The target is a DUF952 domain-containing protein, or possibly one domain of it, and the binder is a helical minibinder of 78 residues.

Target sequence: MALIFHLTYKDAWEAAKPTGEYAAPSLVEEGFIHCSKDIPQLLKVSARLYPGDANLLVLDVDLDKLNSPIKEEPSRSGEIYPHIYGMLNADAVVRERVLKVDADGQHFLEV

Starting binder: QEELERFLGLDEPTLRRLRDRALQSIVSTLMYARRRGNEEAVRILKAIAADVKNAFDIIQAIRERRRRRRGGRRRRQQ

Predicted complex (target, then binder):
Amino acid sequence: MALIFHLTYKDAWEAAKPTGEYAAPSLVEEGFIHCSKDIPQLLKVSARLYPGDANLLVLDVDLDKLNSPIKEEPSRSGEIYPHIYGMLNADAVVRERVLKVDADGQHFLEV
Amino acid sequence: QEELERFLGLDEPTLRRLRDRALQSIVSTLMYARRRGNEEAVRILKAIAADVKNAFDIIQAIRERRRRRRGGRRRRQQ
Repeated sequence: MALIFHLTYKDAWEAAKPTGEYAAPSLVEEGFIHCSKDIPQLLKVSARLYPGDANLLVLDVDLDKLNSPIKEEPSRSGEIYPHIYGMLNADAVVRERVLKVDADGQHFLEV
Repeated sequence: QEELERFLGLDEPTLRRLRDRALQSIVSTLMYARRRGNEEAVRILKAIAADVKNAFDIIQAIRERRRRRRGGRRRRQQ
């Protein structure tokens, strides 16, 4: 199973899930949804953009179930990130995990 | 203008959260309109999203200018 990971707010996913599809604001603004190739890459994004935020979810996206195409593209740092060019169909999300915050304010996922 | 001063007093993570939540709400409504085939609503909602983004960009630019005059050092975030 080939997976990519999307960082979102808990309430944004809860609102989208019953509709069968999800869109991040970047889809309208940039034409794609930002994802990460692995958890270390996702944790870099969470630490940079949302330090200490306890309202985040990590969505595991199964590429075999995803209806929209992906493209691997460089970020501002030059690191390659997968981007979903279209809606994220909800049934491609195979796991939801709360992104936890430790005593030092650092994001982590429980095993 | 009282609303503007309130936003200018918020820290950057809080402003980012408010921006993200506002834009997400608009995008969710846009997707609903698209599913119903309402092209006019889709067009209007795209324009609203652009206006909201622009308003938050302006707020950030003003905050940046005030911070530079006060400090003169690099922002904590790179």

The target's site mixes exposed hydrophobic residues (Y9, A23, P25, V28, Y50, M87) with acidic ones (D11, E21, E29). The starting binder lays its second helix across this surface, with a little help from its third. All structures and binding effects here come from computation, not experiment. Each mutant is built on, and compared with, the best design so far, called the incumbent.

Problem: What happens with R16K and R21S in the binder's second helix, plus Q77M in its tail?

Solution: The mutant ranks worse. Binder R16 packed against target Y50 and hydrogen-bonded to the L49 backbone, R21 formed a salt bridge with target D11, and Q77 had no lasting contact. Giving up both arginines may weaken the polar anchoring, but the mutant has no reliable pose to show it.

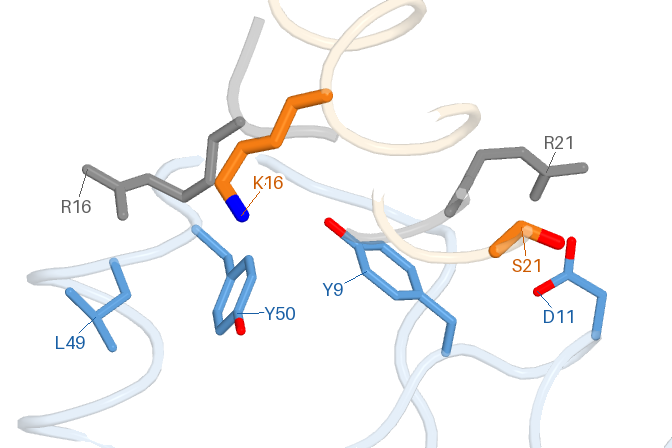
R16K and R21S near target Y9, D11, L49 and Y50, with old side chains gray, new ones orange and target residues blue. Each close-up shows one of several predicted models, with close polar atoms joined by dashes; the discussion ignores those that don't recur across predictions.

Problem: How does the starting binder respond to L23K, M31R and R35A, all in the second helix?

Solution: Predicted affinity is lower. Binder L23 rested on target P25, M31 on A23 and M87, and R35 paired with E21. The swaps put charges against nonpolar surface and remove a salt bridge. Any of them could be responsible, and the mutant's placement is uncertain.

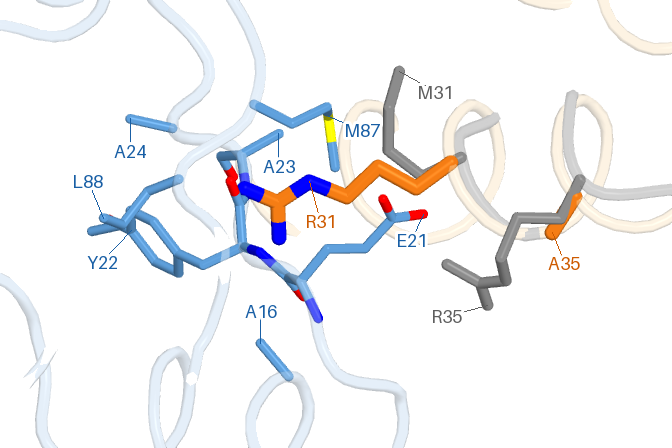
M31R and R35A, overlaid on the earlier pose, near target E21, A23 and M87.

Problem: What about R17H and R19S in the second helix, with K53E in the third?

Solution: This combination is expected to reduce affinity. Binder R17 lay against target Y9 and N55, while R19 and K53 both met target E29. No dependable pose emerges, but removing positive charges beside E29 and adding a negative one plausibly causes repulsion.

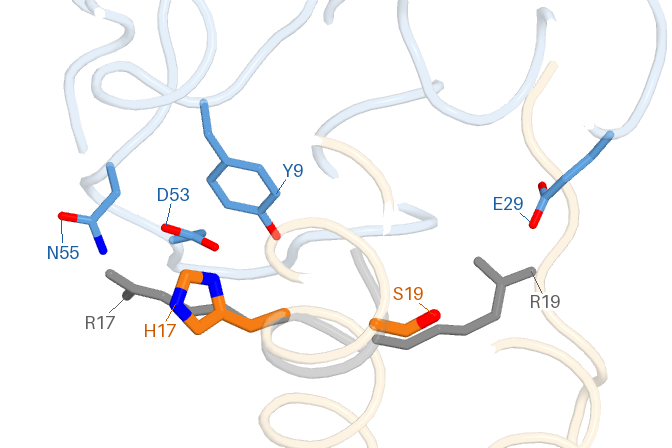
R17H and R19S, overlaid on the earlier pose, near target Y9, E29, D53 and N55.

Problem: What does P13N do, early in the second helix?

Solution: The mutant ranks far better and becomes the incumbent. Binder P13 had no stable contact, whereas N13 hydrogen-bonds to the backbone of target P51 and packs against D53. Asparagine offers a hydrogen-bond donor that proline lacks, which probably helps seat this end of the helix. The gain comes despite losing binder R19's salt bridge to target E29.

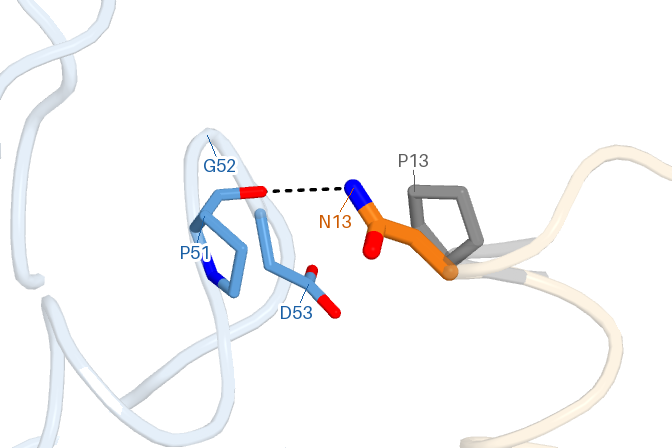
P13N near target P51, G52 and D53, with the old binder overlaid on the new pose.

Problem: One turn along, what follows from R17I?

Solution: The mutant is predicted to bind far more weakly. In the incumbent, binder R17 reaches target Y9 and N55 and forms a salt bridge with D11. The shorter, uncharged isoleucine leans on target Y50 instead, the pose shifts, and binder R16 loses its salt bridge to target D53. Arginine's reach and charge appear to hold the helix in register.

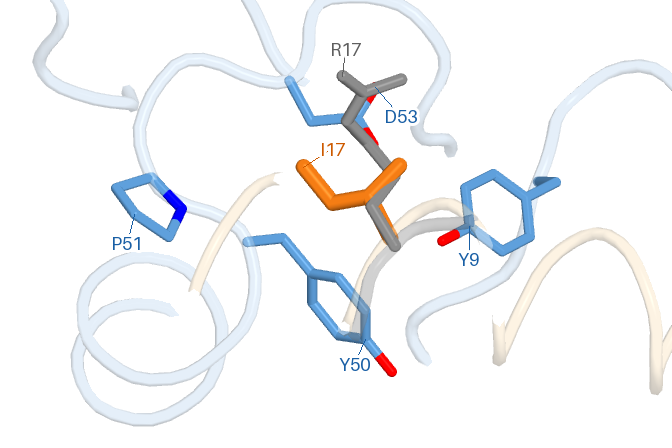
R17I near target Y9, Y50, P51 and D53, with the old binder overlaid on the new pose.

Problem: How do N13S, Q24R and K53Y fare together?

Solution: Predicted affinity is far lower, and the model cannot place the binder confidently. The swaps replace binder N13's link to target P51, Q24's hydrogen bonds to the A12 and A23 backbone, and K53's contact with E29. Serine may be too short at 13, or arginine too bulky at 24, but the effects cannot be separated.

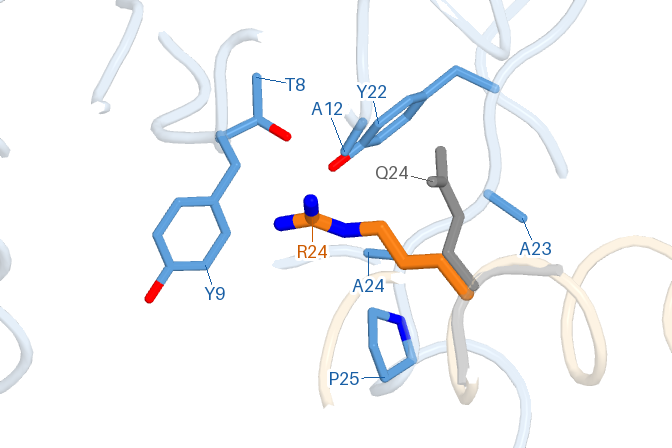
Q24R, overlaid on the earlier pose, near target Y9, A12, A23 and P25.

Problem: What comes of Q24S, S28L and Y32R, along one face of the second helix?

Solution: The mutant ranks better, and these swaps join N13 in the incumbent. Binder S24 gives up glutamine's hydrogen bonds and only grazes the target. However, L28 packs against target E21 and A23, where serine hardly reached. R32, replacing a tyrosine with no steady partner, hydrogen-bonds to the side chain and backbone of target T19 and pairs with E21. Binder R19 also regains target E29, while R16 loses its bridge to D53. The new contacts likely outweigh the losses, though no swap is tested alone.

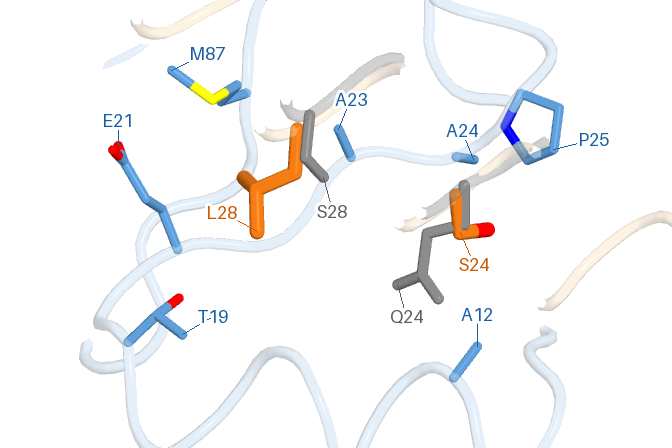
Q24S and S28L near target A12, T19, E21, A23 and P25.

Problem: What is the effect of M31I, in the same helix?

Solution: It is expected to reduce affinity. Both side chains touch target L27 and M87, but the binder's neighboring L28 moves from target A23 toward M87. Branched isoleucine may fit less comfortably than flexible methionine, although the contacts explain little.

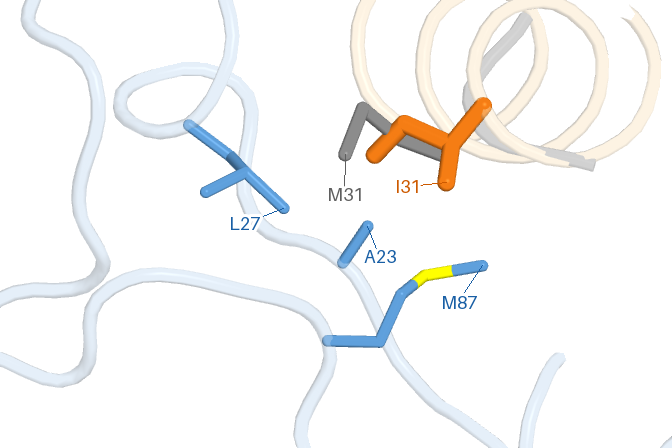
M31I near target A23, L27 and M87.

Problem: Does D51N, in the third helix, make a difference?

Solution: Predicted affinity is about the same, so the incumbent stays. Neither side chain engages the target, which probably explains why the charge matters little.

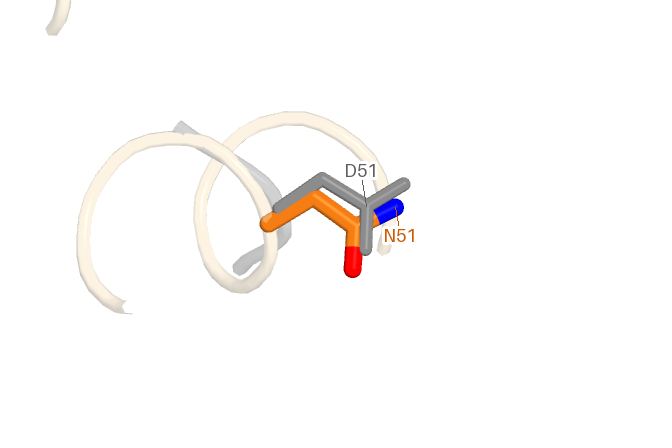
D51N, with no target residue close enough to draw.

Problem: What happens when R21L and V27A in the second helix accompany A49F in the third?

Solution: The mutant is predicted to bind more tightly and becomes the incumbent. Binder F49 spreads over target P25, V28 and E29, where alanine made no steady contact. A27 retreats from target V28, perhaps leaving room for the ring, and L21 adds target A12 to the existing D11 contact. Binder S24 gains a hydrogen bond to the target A23 backbone and packs on P25, while N13 loses its bond to P51. Better hydrophobic coverage is a likely explanation, with credit belonging to the set.

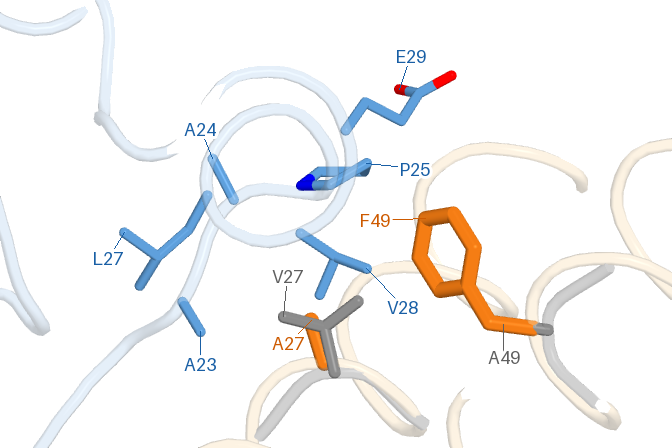
V27A and A49F near target A23, P25, V28 and E29.

Problem: How about G72R, late in the third helix?

Solution: The ranking is essentially unchanged, and the swap is not kept. The added positive charge finds no partner on the target, just as glycine had none.

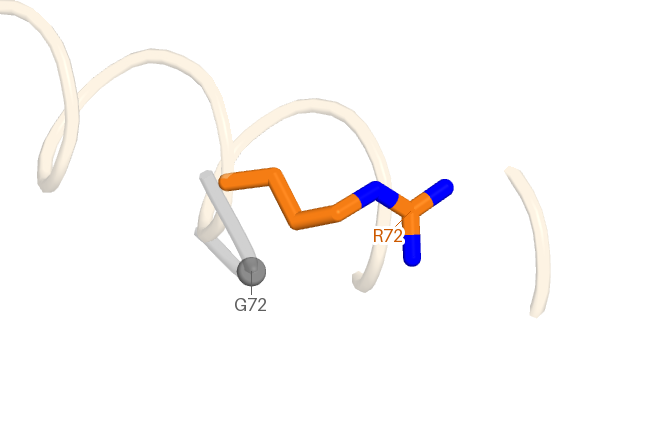
G72R, with no target residue close enough to draw.

Problem: What does F7L do in the first helix?

Solution: Predicted affinity holds roughly steady, and the incumbent remains. One hydrophobic side chain replaces another, and neither maintains contact with the target.

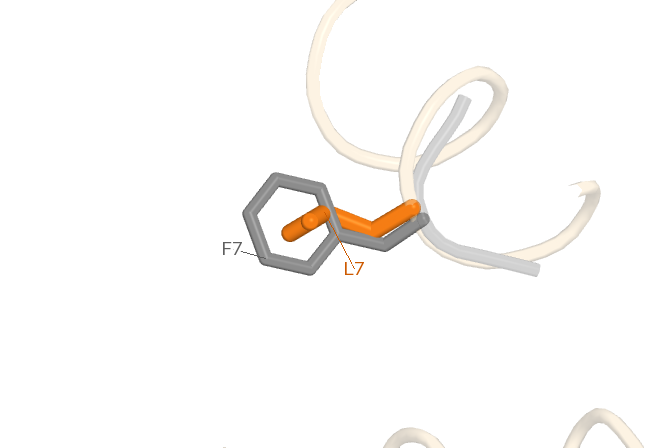
F7L, with no target residue close enough to draw.

Problem: And T14S, A50D and Q77P, in the second helix, third helix and tail?

Solution: The mutant ranks about level and is set aside. None of these positions engages the target. Elsewhere, binder K46 picks up target V28 and K53 forms a salt bridge with E29, while S24 loses its hydrogen bond to A23, changes that may cancel.

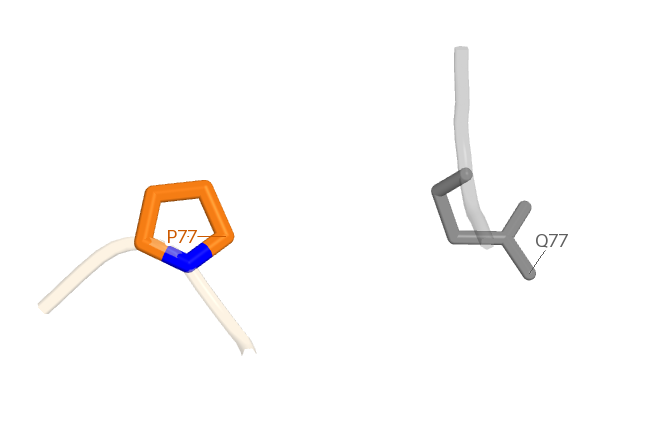
Q77P, with the old binder overlaid on the new pose and no target residue close enough to draw.

Problem: What results from L21R and F49A, both restoring starting residues, together with L28D?

Solution: The mutant is predicted to bind more weakly. Binder R21 forms a salt bridge with target D11, but A49 keeps only V28 from phenylalanine's patch. D28 leaves target T19, E21 and Y22 for M87, possibly repelled by E21, and binder R32 loses its bond to the T19 backbone. The added salt bridge seems insufficient to offset the lost packing.

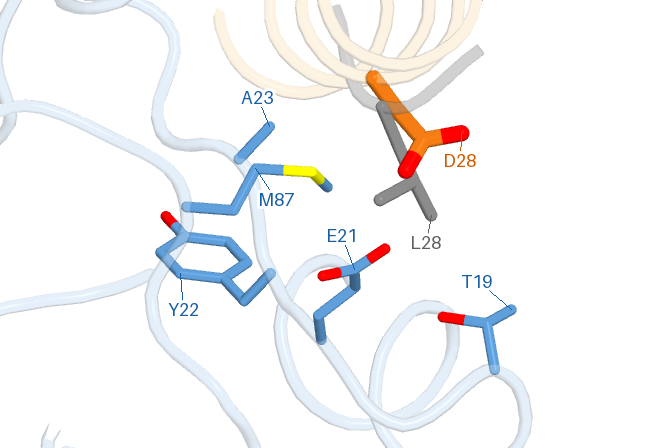
L28D near target T19, E21, Y22, A23 and M87.

Problem: How do R63K, G72R and Q77P, toward the binder's C terminus, compare?

Solution: Predicted affinity scarcely moves, so none is adopted. These positions have no lasting target contact before or after.

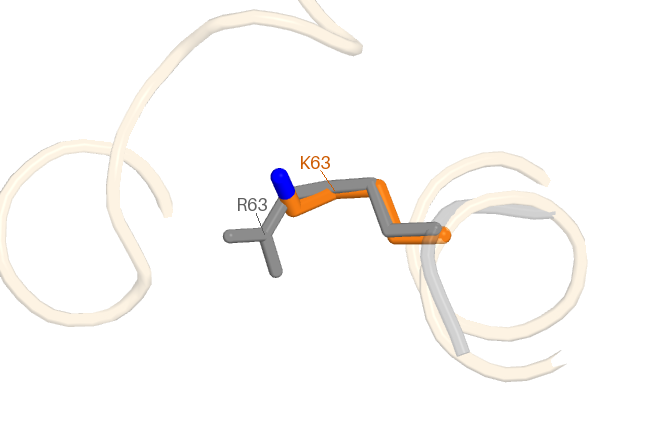
R63K, with no target residue close enough to draw.

Problem: What does K53S do in the third helix?

Solution: The mutant ranks about the same, and the incumbent stands. Binder K53 packed against target E29, which serine merely brushes, and binder L28 loses touch with target Y22. The lysine seems dispensable here, perhaps because binder R19 and F49 also meet E29.

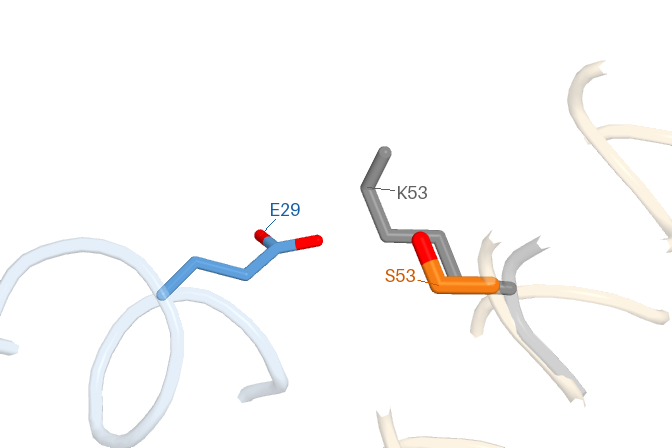
K53S near target E29.

The best design overall carries P13N, R21L, Q24S, V27A, S28L, Y32R and A49F. It ranks far better than the start, and its interface is predicted with confidence.

Final binder: QEELERFLGLDENTLRRLRDLALSSIALTLMRARRRGNEEAVRILKAIFADVKNAFDIIQAIRERRRRRRGGRRRRQQ

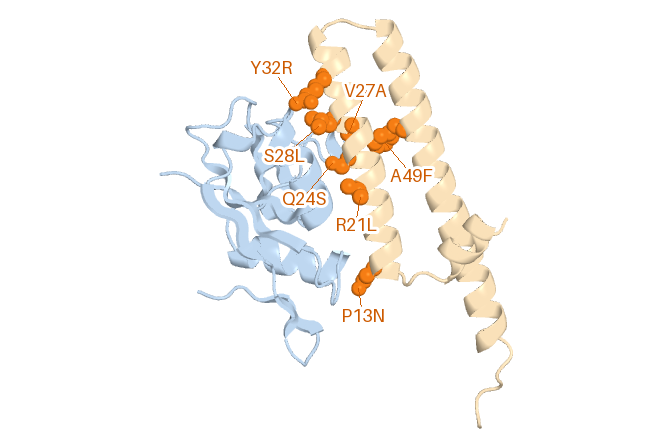
The final complex, with the target pale blue, the binder pale orange and side chains that differ from the start shown as orange spheres.

On this target, the predictions favor a hydrophobic middle flanked by polar anchors. The clearest single-swap evidence supports binder N13 beside target D53, the long, positive R17 at Y9, D11 and N55, and methionine over isoleucine at 31, against L27 and M87. Evidence from grouped swaps favors leucines at binder 21 and 28, small residues at 24 and 27, an aromatic ring at 49 over target P25 and V28, and R32 at target T19 and E21. Binder R16, R19 and R35 pair with target D53, E29 and E21 respectively, and L23 and L30 cover P25 and V28, though none is tested alone.

The predictions argue against isoleucine at 17 and, less directly, against charges at 23 and 31, arginine at 24, and acidic residues facing target E21 or E29. Swaps away from the interface make little predicted difference.